Scientist: What are we starting from, and how does it sit?

The target, a DUF2513 domain-containing protein from Bacillota: MRLNPDCVRDTLLYLEEQLAINCKDNTFEFITLSQVTECMLIKYKNKYTEEDIWYTIYNLRQVHFIEGKFNDTGNHKMILCNIENITWNGHQFLETIRPNTIWEAVKNKAKQIGGISISGLSIISSSVIQGLASNPDFIQSIVDKMK

The starting minibinder, 64 residues long: SKLKEKLAELSEEKLKELRDILEIAIVIVRHSGLFSDEEKKRYVSMLEEAIEMVEEEIERKESQ

Backbone model:
Amino acid sequence: MRLNPDCVRDTLLYLEEQLAINCKDNTFEFITLSQVTECMLIKYKNKYTEEDIWYTIYNLRQVHFIEGKFNDTGNHKMILCNIENITWNGHQFLETIRPNTIWEAVKNKAKQIGGISISGLSIISSSVIQGLASNPDFIQSIVDKMK
Amino acid sequence: SKLKEKLAELSEEKLKELRDILEIAIVIVRHSGLFSDEEKKRYVSMLEEAIEMVEEEIERKESQ
Repeated sequence: MRLNPDCVRDTLLYLEEQLAINCKDNTFEFITLSQVTECMLIKYKNKYTEEDIWYTIYNLRQVHFIEGKFNDTGNHKMILCNIENITWNGHQFLETIRPNTIWEAVKNKAKQIGGISISGLSIISSSVIQGLASNPDFIQSIVDKMK
Repeated sequence: SKLKEKLAELSEEKLKELRDILEIAIVIVRHSGLFSDEEKKRYVSMLEEAIEMVEEEIERKESQ
């Protein structure tokens, strides 16, 4: 199944909004997979399928852009999926691609190259922000992360 | 060079992923409001040079 980049960005934006609302309301600090799925389907008027949203959440877990209480058993994926927070790396990625001009340009390039992996998304966000500031070792630092 | 030696250690799949990463980095630099036009030219040139080295290594691995 192919990762849907718009679903990735919209899911992070949704979680950012909802987690802040939950803190303000003094409610519990997590969002369940069912809540994210239902709310994303409604908010985006079925632009995304349940499979897109589930695949997005699963991959956001894998690259540690979100954290919480998760449990998968061998035959049952995401039995427990309580999302408690967006991680620092998740926030750094979101801030990198939050401007619409950057996001549209990134999407267009990703289409030209046939997509981009979730691990590549994680490397891009941290490497561009950090590496360009230090410059002499930027490319080498990316290579080291890929080993 | 040191970078060339490190690239040789990567699998062909990792090299293709690295090329994709560098191409996206160019897009981010070009559309960023954080850099002057001169800084953008310099960073893009550096990224393009790295892509050329990556492409050379991919070709070498595909040859044998």

Colleague: All structures and effects of mutations here are inferred from prediction, not measured. The binder's second helix lays Ile21, Ile24 and Ile28 against hydrophobic target residues, including Ile124. Its first helix makes salt bridges, and its third reaches the target's Phe138 and Ile139. Every residue we discuss above position 64 belongs to the target.

Scientist: The first trial is E9D. Glu9 forms a salt bridge with the target's Lys147. What happens?

Colleague: Predicted binding is essentially unchanged, so Glu9 stays. The shorter aspartate makes no lasting contact, suggesting that this bridge contributes little.

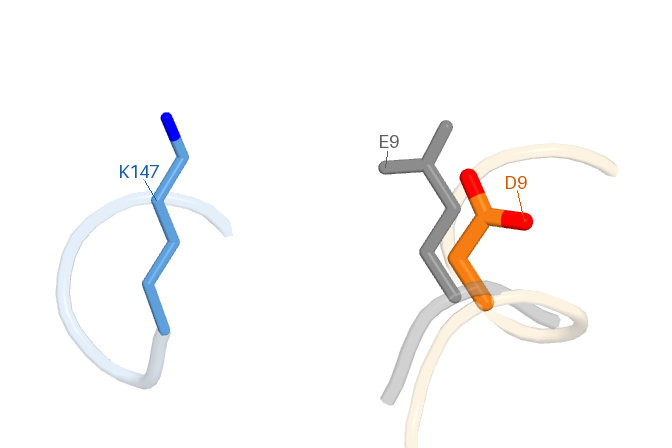
E9D beside Lys147, with the old side chain gray, the new one orange and target residues blue. Throughout, dashed lines are the polar contacts of just the one model drawn; some don't hold up in repeat predictions, and the text doesn't count them.

Scientist: And K6E, L10G and L18R together? Lys6 meets the target's Gln140 and Asp144, Leu10 touches Val143, and Leu18 touches Val143 and Met146.

Colleague: That is expected to be a weaker binder, with no reliable placement. Reversing a charge near Asp144 or removing either leucine could hurt, but their effects can't be separated.

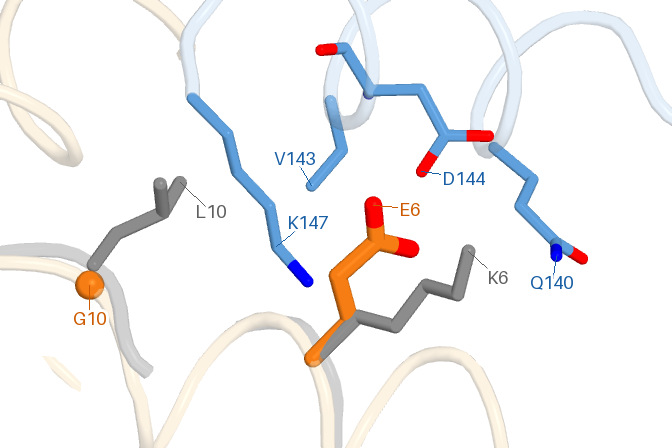
K6E and L10G laid onto the earlier pose, near Gln140, Val143, Asp144 and Lys147.

Scientist: What about L47S? Leu47, in the third helix, rests against the target's Phe138.

Colleague: Predicted binding is greatly improved, and this becomes the baseline. Ser47 only grazes Phe138 and Ile139, but Ile28 gains the target's Ile102 and Val106, and Phe35 gains Val128. Removing bulk may let the rest of the binder settle better.

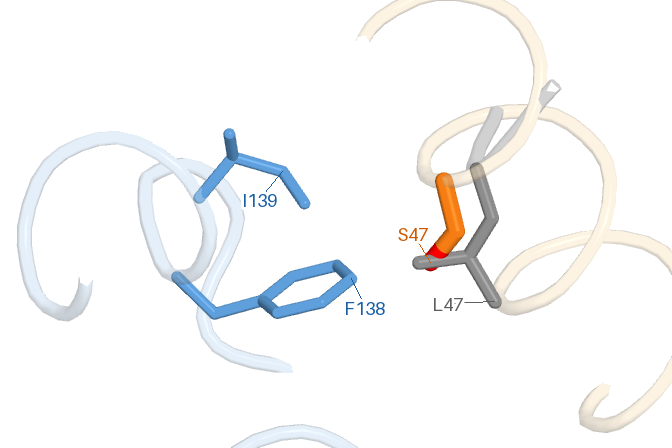
L47S with the target's Phe138 and Ile139.

Scientist: Next is A25V, where the second helix just brushes the target's Ser127 and Val128.

Colleague: Predicted binding is reduced. Valine does press against Val128, but Phe35 loses that partner and Ile28 loses Ile102. In this arrangement, extra bulk may displace useful neighbours.

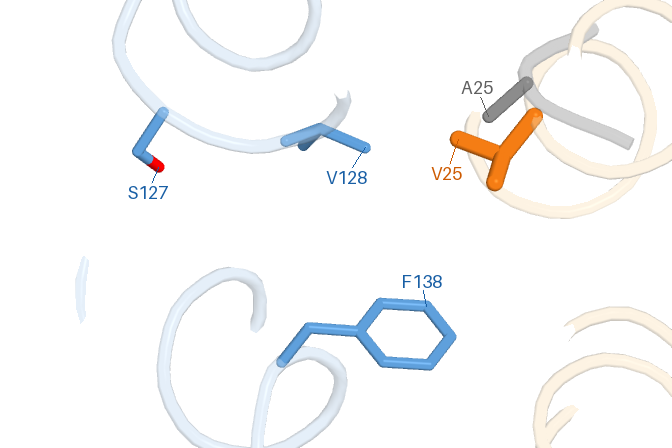
A25V with the target's Ser127, Val128 and Phe138.

Scientist: How does I24L fare? Ile24 touches the target's Val106, Lys109, Ile113, Ile116 and Ile124.

Colleague: It is expected to be a weaker binder. Leucine loses Val106 and Ile116, and Tyr43 loses its hydrogen bond to Ser127. This particular pocket seems to prefer isoleucine's branching.

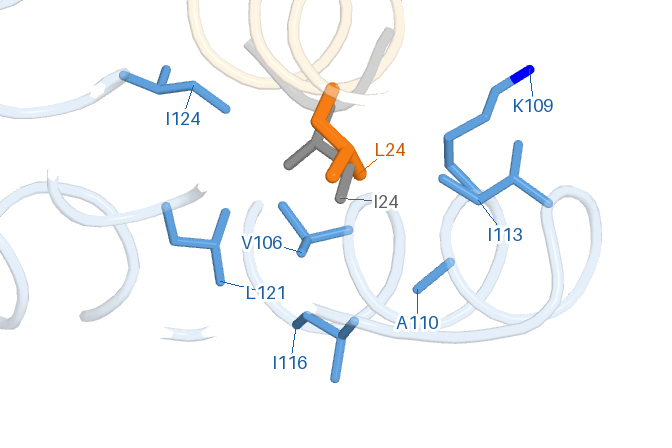
I24L among target residues including Val106, Lys109, Ile113, Ile116 and Ile124.

Scientist: Take L18F, L34K and Y43I. Leu18 contacts the target's Met146, Leu34 skims Leu132, and Tyr43 lies against Ser127, Gly131 and Phe138, with that hydrogen bond.

Colleague: Predicted binding is reduced. The binder shifts, Phe18 and Lys34 make only glancing contact, and Ile43 finds no steady partner. Phe35 also leaves Val128 and Leu132, so lost hydrophobic packing may be responsible.

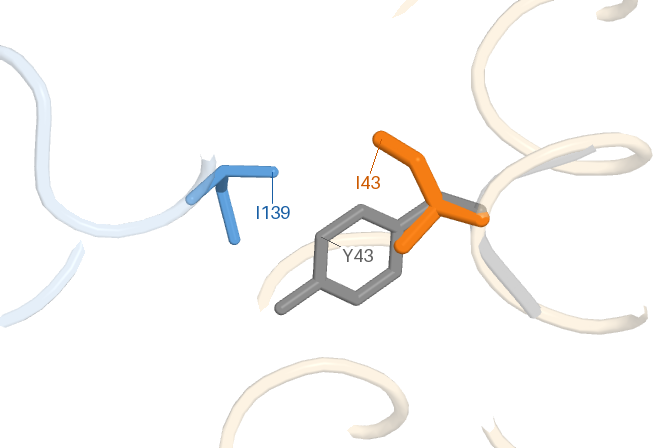
Y43I near the target's Ile139, with the old binder laid onto the new pose.

Scientist: And just L18F and L34K, replacing those same leucines by Met146 and Leu132?

Colleague: Predicted binding is sharply reduced, and no dependable pose emerges. Y43I therefore appears to have softened the damage from this pair, though we can't tell which member causes it.

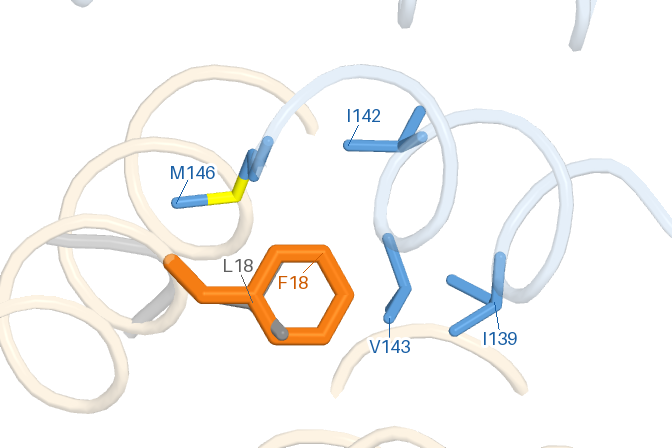
L18F laid onto the earlier pose, near Ile139, Ile142, Val143 and Met146.

Scientist: What does E17Y do? Glu17 lies against the target's Met146.

Colleague: It is expected to be a much weaker binder. Tyrosine keeps Met146 and adds hydrogen bonds to Ser117 and the Gly120 backbone, but Leu10, Ile21 and Ile28 each lose a hydrophobic partner. Accommodating the ring may cost more than those bonds repay.

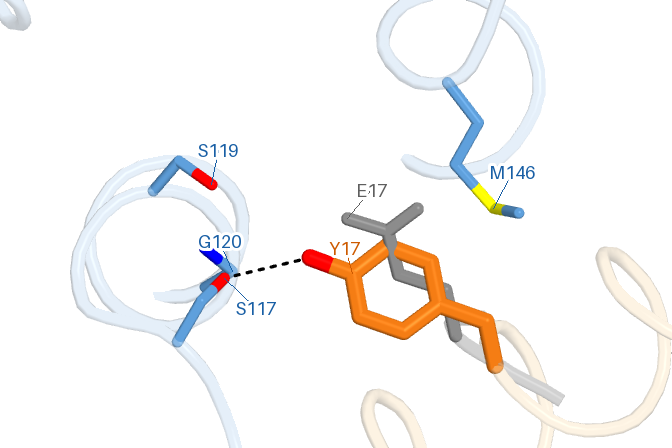
E17Y with the target's Ser117, Ser119, Gly120 and Met146.

Scientist: Now I28H with Y43I. Ile28 touches the target's Thr96, Ile97, Ile102, Val106 and Val128, while Tyr43 still meets Ser127, Gly131 and Phe138.

Colleague: Predicted binding is improved, and both enter the baseline. The binder repositions, with His28 against Ile129, Ile43 against Ala133 and Phe138, and Lys14 reaching Met146. The gain probably reflects this new seating, and neither mutation can take sole credit.

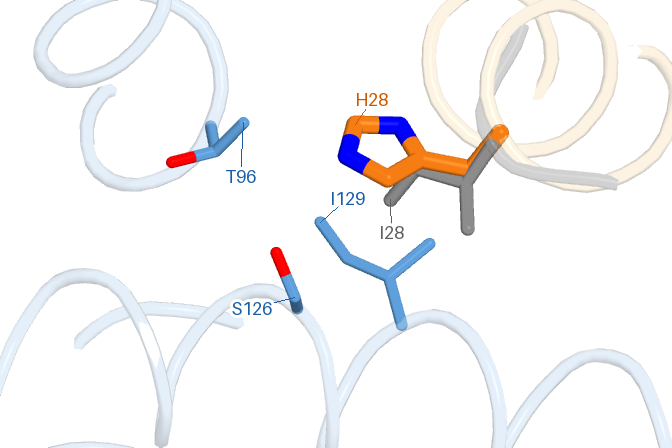
I28H with Thr96, Ser126 and Ile129, the old binder laid onto the new pose.

Scientist: What about K6I and E9R? Lys6 touches the target's Gln140 and pairs with Asp144, and Glu9 pairs with Lys147.

Colleague: Predicted binding is heavily reduced, leaving the placement uncertain. Isoleucine cannot form a salt bridge, and arginine would bring like charges together. Either could contribute.

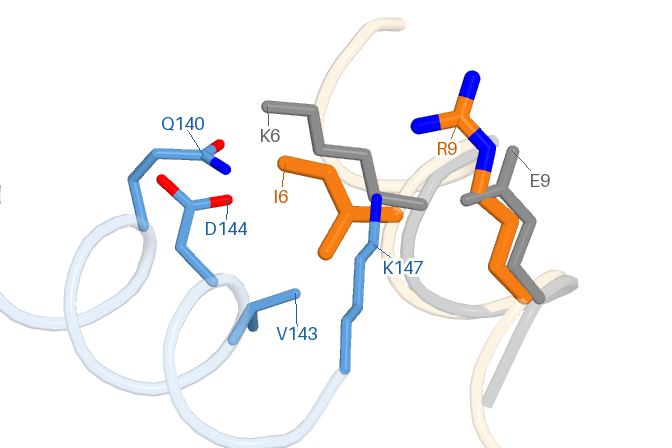
K6I and E9R laid onto the earlier pose, near Gln140, Val143, Asp144 and Lys147.

Scientist: I24L comes up again, with Ile24 now touching the target's Thr96, Pro99 and Ile129.

Colleague: This time it is expected to be a stronger binder, and it is kept. Leucine holds those partners and adds Glu95. His28 gains a hydrogen bond to Ser126, while Ala25 and Met46 reach Phe138. Position 24 faces a different surface now, which probably explains the reversal.

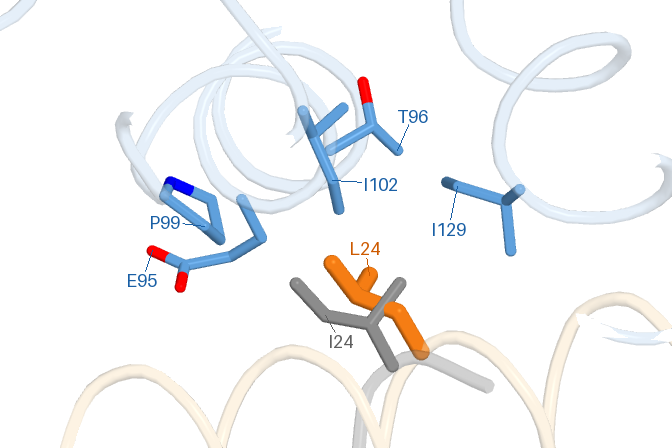
I24L with the target's Glu95, Thr96, Pro99, Ile102 and Ile129.

Scientist: And I43F, where isoleucine sits against the target's Ala133 and Phe138?

Colleague: Predicted binding is greatly reduced. Phenylalanine keeps both partners, but Ala25 loses Phe138, and the hydrogen bonds from His28 to Ser126 and Ser32 to Gln130 disappear. The larger ring may wedge the surfaces apart.

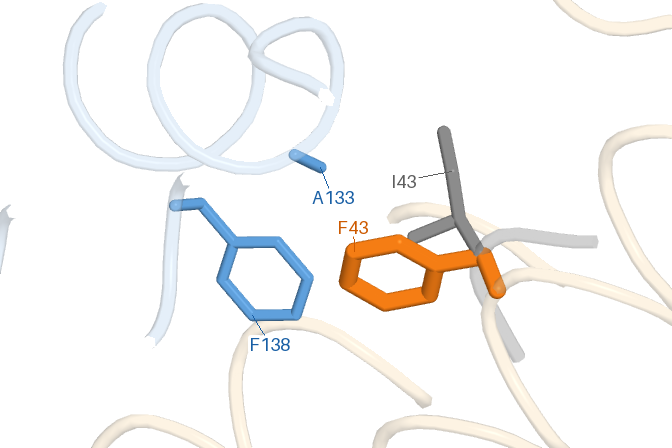
I43F with the target's Ala133 and Phe138.

Scientist: Consider L10W, L24Q and S32P. Leu10 touches the target's Met146, Leu24 occupies the patch around Pro99, and Ser32 bonds to Gln130.

Colleague: The result is expected to be a far weaker binder, without a trustworthy pose. Tryptophan adds bulk, glutamine makes a hydrophobic position polar, and proline removes a hydroxyl while restricting the loop. Any of these might matter.

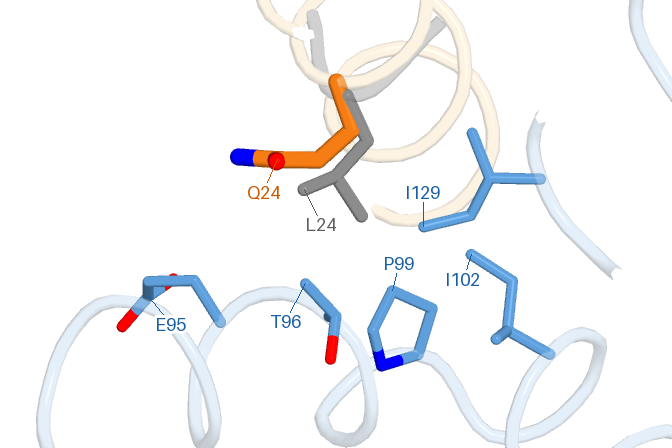
L24Q laid onto the earlier pose, near Glu95, Thr96, Pro99, Ile102 and Ile129.

Scientist: How about L24T, H28T and S47I? Leu24 covers that same patch, His28 meets the target's Ser126 and Ile129, and Ser47 hardly reaches Phe138 and Ile139.

Colleague: Predicted binding is severely reduced, and again the binder can't be placed with confidence. The threonines may be too short, and isoleucine restores bulk at 47, but no single cause is isolated.

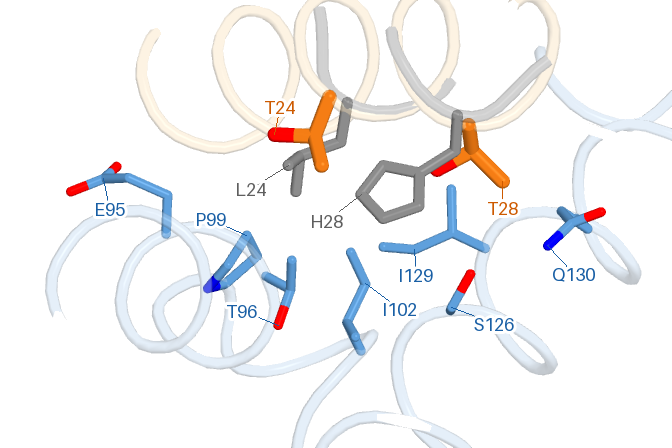
L24T and H28T laid onto the earlier pose, near residues including Pro99, Ser126 and Ile129.

Scientist: Then D20H, A25I and L34K. Asp20 grazes the target's Arg98 and Pro99, Ala25 touches Phe138, and Leu34 leans on Gln130.

Colleague: Predicted binding is improved, and all three are carried forward. His20 rests against Glu95 and Pro99 and hydrogen-bonds to Glu95's side chain and backbone. Ile25 keeps Phe138, while Lys34 only brushes Gln130. Trading an acid for a hydrogen-bond donor near Glu95 plausibly helps. Unlike the earlier valine, Ile25 sits in the shifted pose, which may offer more room.

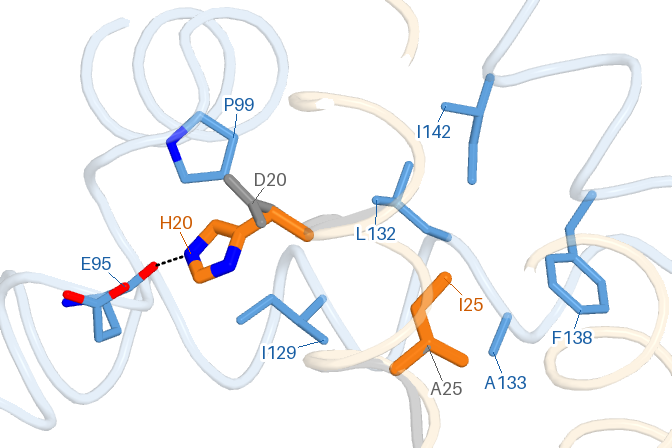
A25I and D20H with target residues including Glu95, Pro99, Ile129 and Phe138.

Scientist: What of E9R with K34L? Glu9 still pairs with the target's Lys147, and Lys34 has that light touch on Gln130.

Colleague: Predicted binding is about the same, so the baseline stands. Arg9 has no steady contact, while Leu34 regains its hold on Gln130. Unless the effects cancel, both positions are tolerant. That points toward K6I in the earlier pairing with E9R, although the baseline differed.

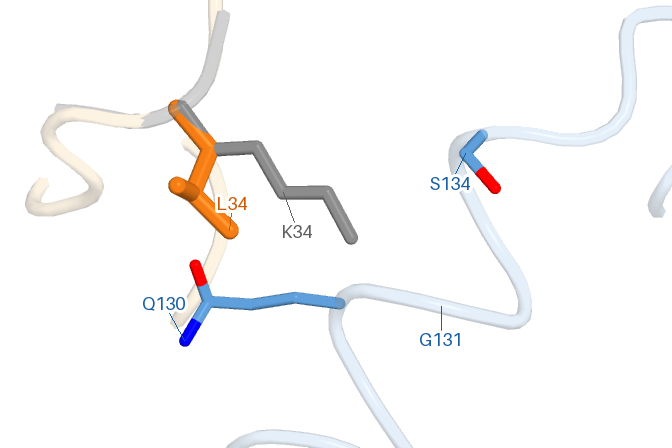
K34L with the target's Gln130, Gly131 and Ser134.

Scientist: Which design comes out best overall?

Colleague: The one carrying D20H, I24L, A25I, I28H, L34K, Y43I and L47S. It has a confidently modelled interface and is expected to be a much stronger binder than the start.

Its sequence: SKLKEKLAELSEEKLKELRHILELIIVHVRHSGKFSDEEKKRIVSMSEEAIEMVEEEIERKESQ

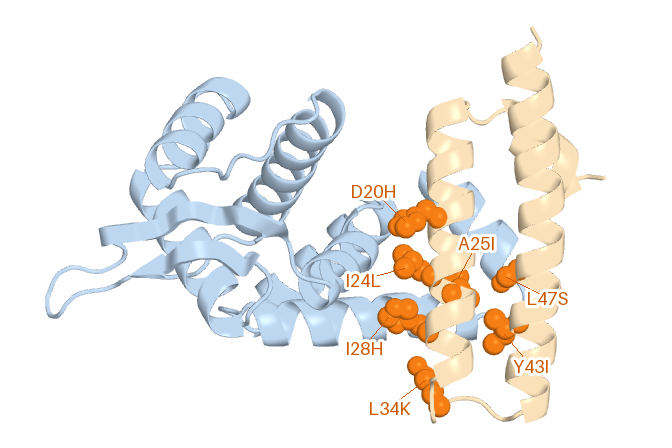
The final complex, with the target pale blue, the binder pale orange and side chains that differ from the start as orange spheres.

Scientist: So what does this target want from a binder?

Colleague: The predictions favor a hydrophobic centre. Binder Leu18 and Ile21 cover the target's Ile142 and its surroundings, Leu24 fits between Pro99 and Ile129, and Ile25, Ile43 and Met46 gather around Phe138. Polar partners complete the interface: His20 for Glu95, His28 for Ser126, Ser32 for Gln130, Glu17 for Thr101, and probably Lys6 for Asp144. Positions 9 and 34 look adaptable.

They also favor a small residue at 47 and disfavor phenylalanine at 43 and, at least in the earlier pose, tyrosine at 17. Polar replacements at 24 look risky, though they appear only in combinations. Avoid judging a side chain by its own contacts alone, and reconsider rejected mutations when the binder shifts.